# An antibody Fv against the immunity protein CdiI

The surface this binder covers is almost entirely helical, with leucines and isoleucines set among charged glutamates and arginines. It belongs to CdiI, a ribonuclease toxin immunity protein from an unclassified Comamonas. All structures and binding effects here are model predictions, not experimental findings.

Target sequence: MDFPIVLCNDFFPAQAFFNSMKDRDFISTLEEFAKGIGRGFDDAVCEFPGELVSEDQPFKGVKFYLFEDEVVLSKLDFLRVLEEACLIYIARHPGDRIRIEELLGLIEVRNDIFNDTGGK

Starting Fv: VH: EVQLVQSGAEVKKPGASVKVSCKASGYTLTINNPHWVRQAPGQGLEWMGRIPNLGRDTNYAQKFQGRVTMTRDTSISTAYMELSRLRSDDTAVYYCARAILYYWGQGTLVTVSS VL: QSVLTQPPSVSEAPRQRVTISCSGSSSNFGDLDFHWYQQLPGKAPKLLIYYNDERDAGVSDRFSGSKSGTSASLAISGLQSEDEADYYCAATDYSADTYVFGGGTKLTVL

This is the structural model for those sequences.
């Protein structure tokens, strides 16, 4: 398990997402997040509001789901978990710290990706 | 909604030191270190460095090595840049910035004159 | 150490299009990701374009970025008087762990 993150029970679908993520996919995942694009690892999926189709219920934050279970993390909760993942990655790849700082900063400043502000 | 507020303008004599502060309001991440950038009158932007991370990485521009120290106090969300042995060509506006240099402070004018 | 070269000034008429170039001299130029900043007089710089062609939220689609060959470019279409500013390209030099600004380009809308 490359990202052994532990979250509260209510956040288990988010925990499953990060626990399933592999080291080799981390930077590309951050790049997708900076564009408001989610990903899936095994059966755990991460979705941003801008990815909704017309019949989906809107949300603010980031949705994680695992089969029937789902949770929406607030922007702050998402960024805290993502920072933890960044620290784990940097400990293994200290030469990437500047790139990780830049990508996390981009995600932090992009309020629009956490809100359904566009039509689909 | 993140705002960076810098300390006020300073006038210094050659040979002195200056310490500029930059306080972040709102949410800040512990691994997202501030950068410092200066701009001399009528000149372009010049990157000075960022707070060194853990380990052996050096994050200061070579021009400022040995004269600059960048620190942070996370308990008050404040970063500092100290430049020593000032000379007249250090007269500039000094900015803090973070997040791929998206958030910028308002700038701090440091004037070095005799 | 990377150096980013920009023309010192460009000018063009209102409603026209202008392109501002940015050329790297680093041996790893092809590995760099370029950012573009606008600086209005007396103001801090403002990020317009990041990672070559991604527009910041709230930035008009009149602004676009691209990277081709040894050059990065900022294009501004439909020029307006409020576009008069200094424009800087920037990049992270990951091999030296430094951030580099171009010399800046003053845009005049005639």
């Amino acid at each position: 398990m490359d990202f052994p993150i532990v979250l509260c029970n209510d956040f288990f679908p988010a925990q499953a997402f990060f626990n399933s993520m592999k080291d080799r996919d981390f930077i590309s995942t951050l790049e997708e997040f900076a564009k408001g694009i989610g990903r899936g690892f095994d059966d755990a999926v991460c979705e941003f509001p801008g990815e909704l189709v017309s019949e989906d219920q809107p949300f603010k934050g980031v949705k994680f789901y695992l089969f029937e279970d789902e949770v929406v993390l607030s922007k702050l909760d998402f960024l805290r978990v993502l920072e933890e993942a960044c620290l784990i990655y940097i400990a293994r790849h200290p030469g990437d710290r500047i790139r990780i700082e830049e990508l996390l900063g981009l995600i932090e400043v992009r309020n629009d990706i956490f809100n359904d502000t566009g039509g689909k | 909604e993140v705002q960076l507020v810098q300390s006020g303008a300073e006038v210094k004599k050659p040979g002195a030191s200056v310490k500029v502060s930059c306080k972040a309001s709102g949410y800040t991440l512990t691994i997202n270190n501030p950068h410092w950038v200066r701009q001399a009158p009528g000149q372009g932007l010049e990157w000075m460095g960022r707070i060194p991370n853990l380990g052996r990485d050096t994050n200061y521009a070579q021009k400022f090595q040995g004269r600059v120290t960048m620190t942070r106090d996370t308990s008050i969300s404040t970063a500092y840049m100290e430049l020593s042995r000032l000379r007249s060509d250090d007269t500039a506006v000094y900015y803090c910035a973070r997040a791929i240099l998206y958030y910028w402070g308002q700038g701090t004018l440091v004037t070095v004159s005799s | 150490q990377s150096v980013l070269t920009q023309p010192p000034s460009v000018s063009e008429a209102p409603r026209q299009r202008v392109t501002i170039s940015c050329s790297g001299s680093s041996s790893n130029f092809g590995d760099l990701d370029f950012h573009w900043y606008q600086q209005l007089p007396g103001k801090a710089p403002k990020l317009l374009i990041y990672y070559n062609d991604e527009r910041d939220a709230g930035v008009s689609d009149r602004f676009s970025g691209s990277k081709s060959g040894t050059s990065a470019s900022l294009a501004i279409s439909g020029l307006q008087s409020e576009d008069e500013a200094d424009y800087y390209c920037a990049a992270t030099d990951y091999s030296a762990d430094t951030y580099v600004f171009g010399g800046g380009t003053k845009l005049t809308v005639l």

Numbering runs sequentially along each chain and follows no antibody scheme. Binder residues are marked heavy-chain or light-chain, and each step modifies the current lead, the best design so far.

## Step 1: heavy-chain Tyr27→Gly and Tyr102→Phe

Should the binder carry both changes, its predicted affinity will fall sharply. Heavy-chain Tyr27, in CDR-H1, lies against target Leu76, Leu79, Arg80 and Glu108, while heavy-chain Tyr102, in CDR-H3, meets target Val109. Glycine removes a whole ring and phenylalanine only a hydroxyl, but the variant cannot be placed reliably, so the cause stays open.

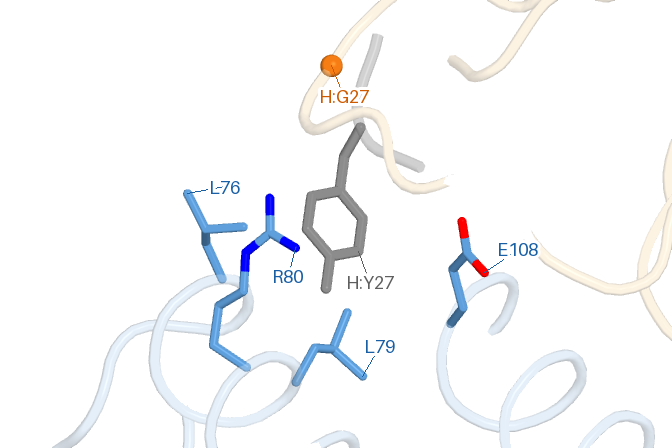
Heavy-chain Tyr27→Gly overlaid on the earlier pose near target Leu76, Leu79, Arg80 and Glu108, with the old side chain gray, the new orange and the target blue. Each close-up shows one of several predicted models, with close polar atoms joined by dashes; the text goes by what most predictions agree on, which may be fewer bonds.

## Step 2: heavy-chain Tyr27→Lys, Arg50→Tyr and Tyr103→Leu

Following these changes, the modelled complex shows severely impaired binding. Heavy-chain Arg50, in CDR-H2, forms a salt bridge with target Glu101 that tyrosine cannot reproduce. Heavy-chain Tyr27 and Tyr103 also give up their rings, the latter at target Val109. No dependable pose emerges to tell these losses apart.

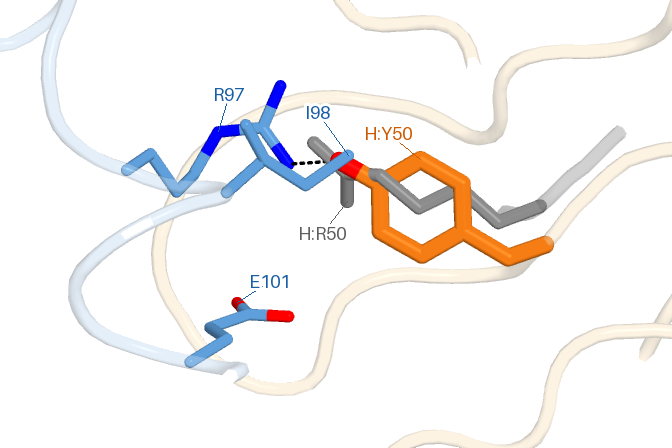
Heavy-chain Arg50→Tyr with target Arg97, Ile98 and Glu101.

## Step 3: heavy-chain Asn32→Val, light-chain Phe29→Val and Asp97→Gly

As a variant of the current lead, this design is a stronger predicted binder, and it takes over. Heavy-chain Val32 trades a hydrogen bond to target Glu108 for packing against Leu104 and Gly105, a nonpolar patch that plausibly suits valine. Light-chain residue 29 has no steady contact either way. Light-chain Gly97 nearly lets go of target Ile98, while light-chain Tyr94 gains packing on target Glu102. Any of the three changes may contribute.

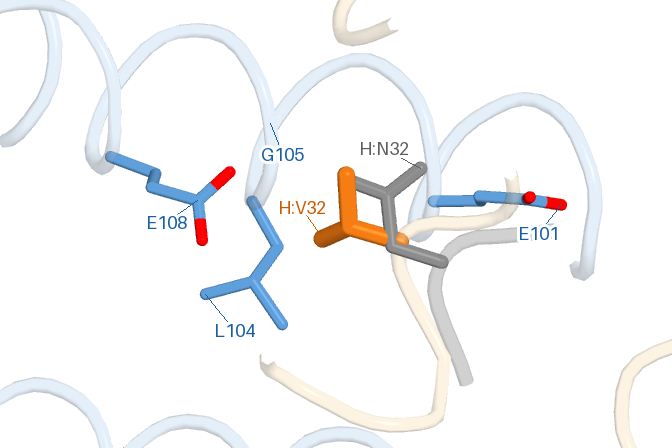
Heavy-chain Asn32→Val with target Glu101, Leu104, Gly105 and Glu108.

## Step 4: heavy-chain Thr30→Trp and light-chain Gly97→Ile

This pair is likely a major setback. Heavy-chain Thr30 hydrogen-bonds to target Glu83 through both backbone and side chain, and light-chain Gly97 only grazes target Ile98. Either bulky replacement could crowd the interface, though the pose is too uncertain to show it.

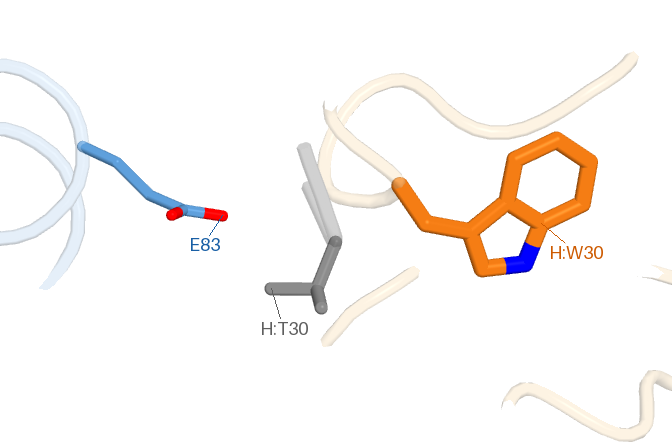
Heavy-chain Thr30→Trp with target Glu83.

## Step 5: heavy-chain Leu29→Gly, Thr30→Lys and Ala99→Thr

Computed affinity after these changes stands far below that of the current lead, with no trustworthy pose. Glycine removes the heavy-chain Leu29 side chain from among target Leu79, Glu83, Leu104 and Glu108. Heavy-chain Ala99 sits against target Gly105, where threonine may not fit. Heavy-chain Lys30 could in principle pair with target Glu83, but it does not rescue the combination.

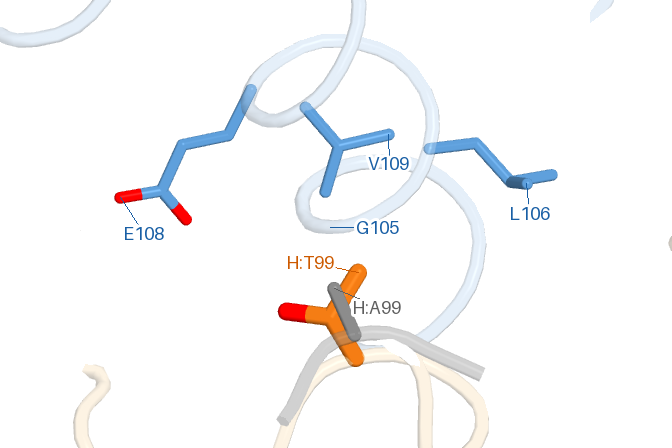
Heavy-chain Ala99→Thr with target Gly105, Leu106, Glu108 and Val109.

## Step 6: light-chain Tyr50→Phe and Tyr51→Asp

Should the binder carry this pair, its expected affinity will drop steeply. Both light-chain tyrosines cover target Leu106, and Tyr50, a framework residue, also hydrogen-bonds to target Arg110. Losing that hydroxyl or setting a charge beside the leucine could be costly, but no convincing pose is available to check.

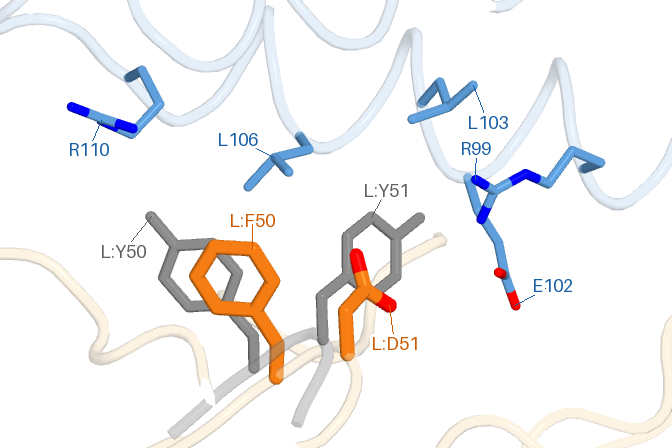
Light-chain Tyr50→Phe and Tyr51→Asp overlaid on the earlier pose, with target Arg99, Glu102, Leu103, Leu106 and Arg110.

## Step 7: heavy-chain Val32→Lys, light-chain Tyr50→Leu and Thr92→Asn

Following these changes, the complex shows much poorer predicted binding. Heavy-chain Lys32 abandons target Leu104 and Gly105. Light-chain Leu50 keeps target Leu106 but loses the bond to Arg110, while light-chain Asn92 still bonds to target Glu102 and adds contact with Ile98. The binder shifts, and heavy-chain Leu29 and Thr30 lose contacts with target Glu83, suggesting that the disruption spreads.

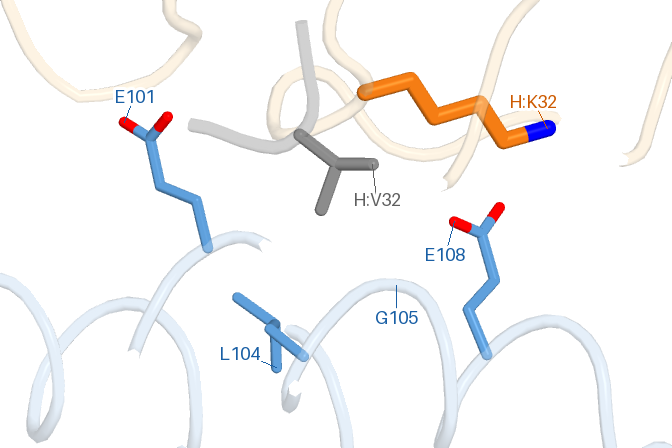
Heavy-chain Val32→Lys with target Glu101, Leu104, Gly105 and Glu108.

## Step 8: heavy-chain Leu29→Ile, Asn33→Lys and Asp57→Tyr

As a variant of the current lead, this design is a weaker predicted binder. Heavy-chain Ile29 preserves leucine's packing and adds a backbone bond to target Glu108, and heavy-chain residue 57 stays out of contact. Heavy-chain Lys33 loses asparagine's hydrogen bond to target Glu101 and lands near Arg97, making repulsion between positive charges a plausible cause.

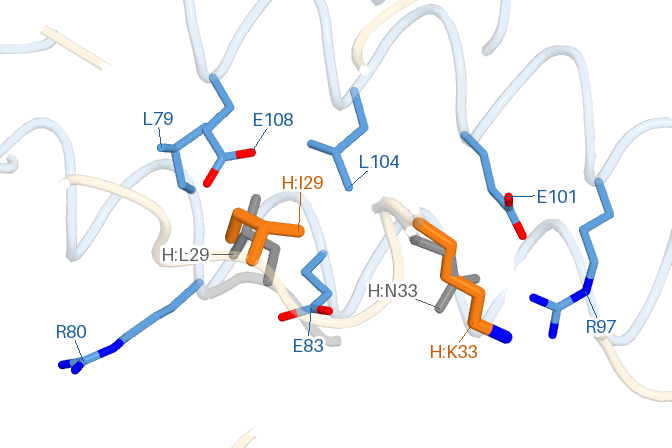
Heavy-chain Leu29→Ile and Asn33→Lys with target Leu79, Arg80, Glu83, Arg97, Glu101, Leu104 and Glu108.

## Step 9: heavy-chain Pro52→Ala and Gly55→Asp

This pair is likely an improvement, and it is carried forward. Neither CDR-H2 position previously held a steady contact. Now heavy-chain Asp55 forms a salt bridge with target Arg97, which heavy-chain Ala52 just brushes. The charge pairing may outweigh the loss of heavy-chain Thr30's side-chain bond to target Glu83, although removing proline could also help the loop settle.

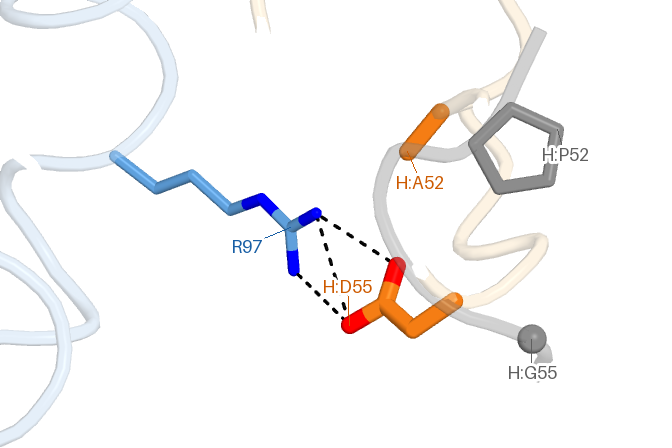
Heavy-chain Gly55→Asp and Pro52→Ala with target Arg97.

## Step 10: heavy-chain Tyr102→Met and light-chain Glu54→Gln

Predicted affinity after these changes stands below that of the current lead. Heavy-chain Met102 still meets target Val109, though without a ring's flat face. Light-chain Glu54, in CDR-L2, has a salt bridge to target Arg110, whereas neutral glutamine holds no steady contact. Either difference could matter.

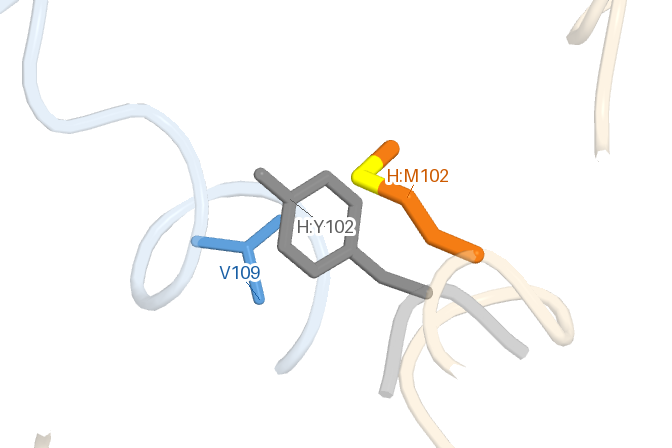
Heavy-chain Tyr102→Met with target Val109.

## Step 11: heavy-chain Ile31→Asn and Arg50→Tyr

Should the binder carry both changes, its modelled affinity will fall a long way. Heavy-chain Asn31 still bonds to target Glu83 but gives up isoleucine's nonpolar contacts with Leu87 and Leu104. Heavy-chain Tyr50 lies against target Arg97 and Ile98, sacrificing the Glu101 salt bridge. Neighboring CDR-H1 contacts also slip, and the new packing apparently cannot compensate.

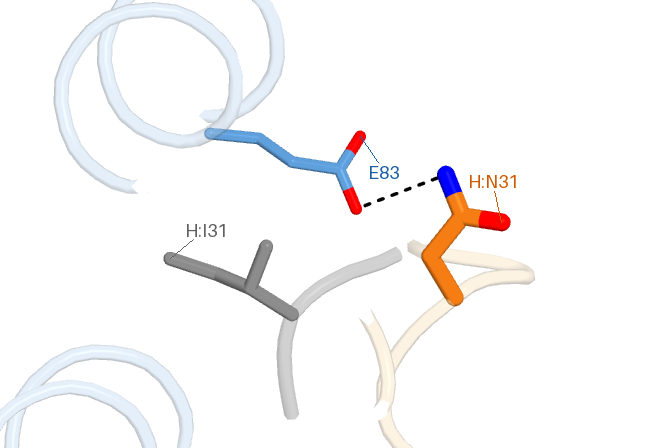
Heavy-chain Ile31→Asn with target Glu83, the old binder overlaid on the new pose.

## Step 12: heavy-chain Ile31→Leu, Asp55→Gly and Arg56→Gly

Following these changes, the complex shows essentially unchanged predicted binding, so the current lead stays. Heavy-chain Leu31 keeps isoleucine's contacts and also reaches target Cys86 and Ile90. Heavy-chain Gly55 forfeits the salt bridge to target Arg97, while heavy-chain residue 56 has no steady partner. A packing gain may be cancelling an electrostatic loss.

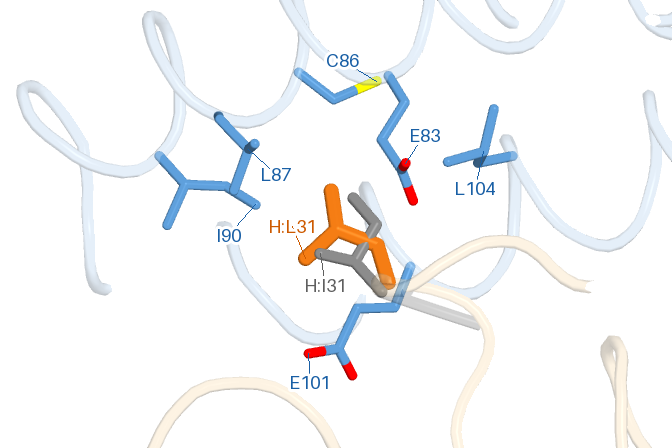
Heavy-chain Ile31→Leu with target Glu83, Cys86, Leu87, Ile90, Glu101 and Leu104.

## Step 13: heavy-chain Asn33→Ala and light-chain Gly97→Asn

As a variant of the current lead, this design is predicted to bind about equally well, and it is not kept. Heavy-chain Ala33 drops the hydrogen bond to target Glu101, while light-chain Asn97 makes fuller contact with target Ile98. The bond seems dispensable here, which hints that lysine's charge or size mattered more in step 8.

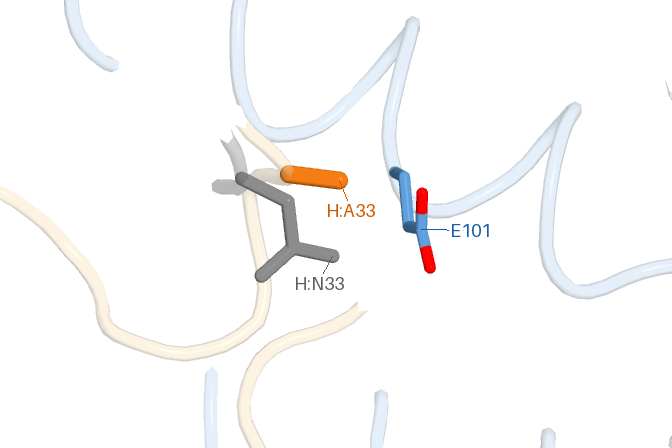
Heavy-chain Asn33→Ala with target Glu101.

## Step 14: heavy-chain Ile31→Leu and light-chain Tyr51→Leu

This pair is likely an improvement, and it becomes the current lead. Heavy-chain Leu31 again reaches target Cys86 and Ile90, this time with heavy-chain Asp55 retained. Light-chain Leu51 loses tyrosine's contact with target Glu31 but stays against Leu103 and Leu106, while light-chain Tyr50 gains a bond to the backbone of target Ala34. Both leucines suit their nonpolar surroundings, though neither is tested alone.

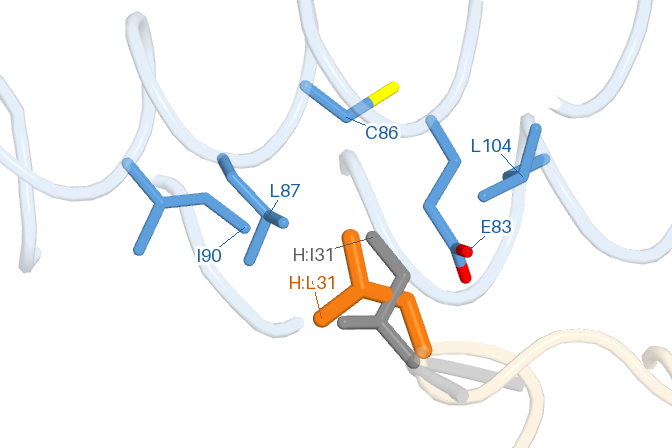
Heavy-chain Ile31→Leu with target Glu83, Cys86, Leu87, Ile90 and Leu104.

## Step 15: heavy-chain Tyr27→Gly and light-chain Glu54→Tyr

Computed affinity after these changes stands roughly level with that of the current lead, which remains in place. Heavy-chain Tyr27 by now touches only target Leu76, so glycine may have less to lose than in step 1. Light-chain Tyr54 keeps contact with target Lys35 but loses the Arg110 salt bridge. The contacts do not explain why that loss is tolerated.

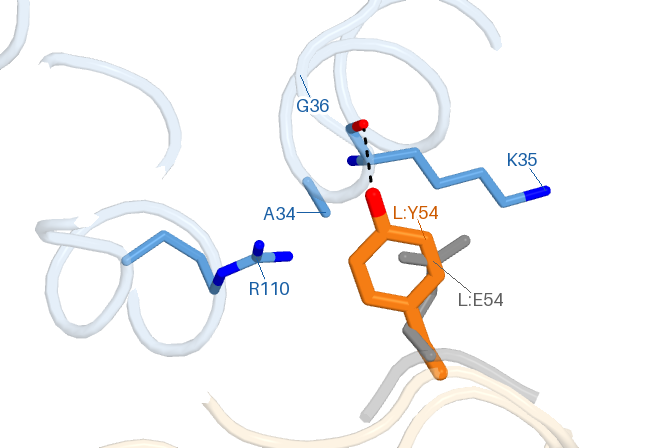
Light-chain Glu54→Tyr with target Ala34, Lys35, Gly36 and Arg110.

## The final design

The best design comes from step 14 and is predicted to bind far better than the start, with a confidently modelled interface. It carries heavy-chain Ile31→Leu, Asn32→Val, Pro52→Ala and Gly55→Asp, plus light-chain Phe29→Val, Tyr51→Leu and Asp97→Gly.

Final Fv: VH: EVQLVQSGAEVKKPGASVKVSCKASGYTLTLVNPHWVRQAPGQGLEWMGRIANLDRDTNYAQKFQGRVTMTRDTSISTAYMELSRLRSDDTAVYYCARAILYYWGQGTLVTVSS VL: QSVLTQPPSVSEAPRQRVTISCSGSSSNVGDLDFHWYQQLPGKAPKLLIYLNDERDAGVSDRFSGSKSGTSASLAISGLQSEDEADYYCAATDYSAGTYVFGGGTKLTVL

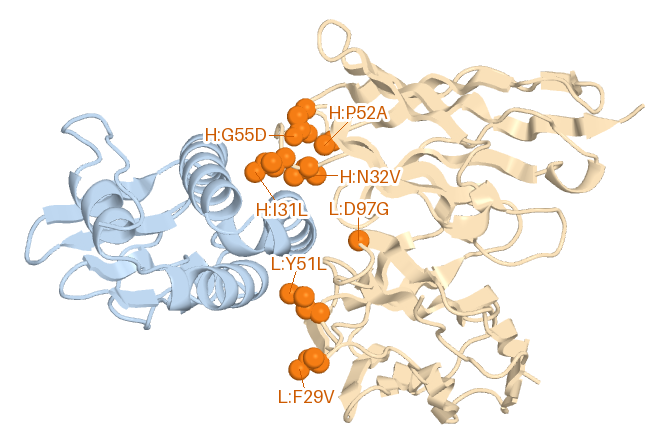
The final complex, with the target pale blue, the binder pale orange and the changed side chains as orange spheres.

## What CdiI wants from a binder

The predictions favor aliphatic side chains at heavy-chain 29, 31 and 32, around target Leu104, with leucine at 31 extending to Cys86 and Ile90 and the loop's backbone bonding to Glu83. They also favor nonpolar cover for target Leu103 and Leu106 from light-chain Leu51, and retain heavy-chain Tyr102 and Tyr103 against target Val109.

The preferred polar pairings are heavy-chain Arg50 with target Glu101, heavy-chain Asp55 with target Arg97, light-chain Tyr50 with target Arg110, and light-chain Thr92 and Tyr94 with target Glu102. Heavy-chain 27 and 33 and light-chain 54 tolerate some replacements, depending on context.

The predictions disfavor polar or charged side chains on the nonpolar patches, added positive charge near target Arg97, and bulk at heavy-chain 30 or 99. Because every step combines changes, these preferences remain inferences.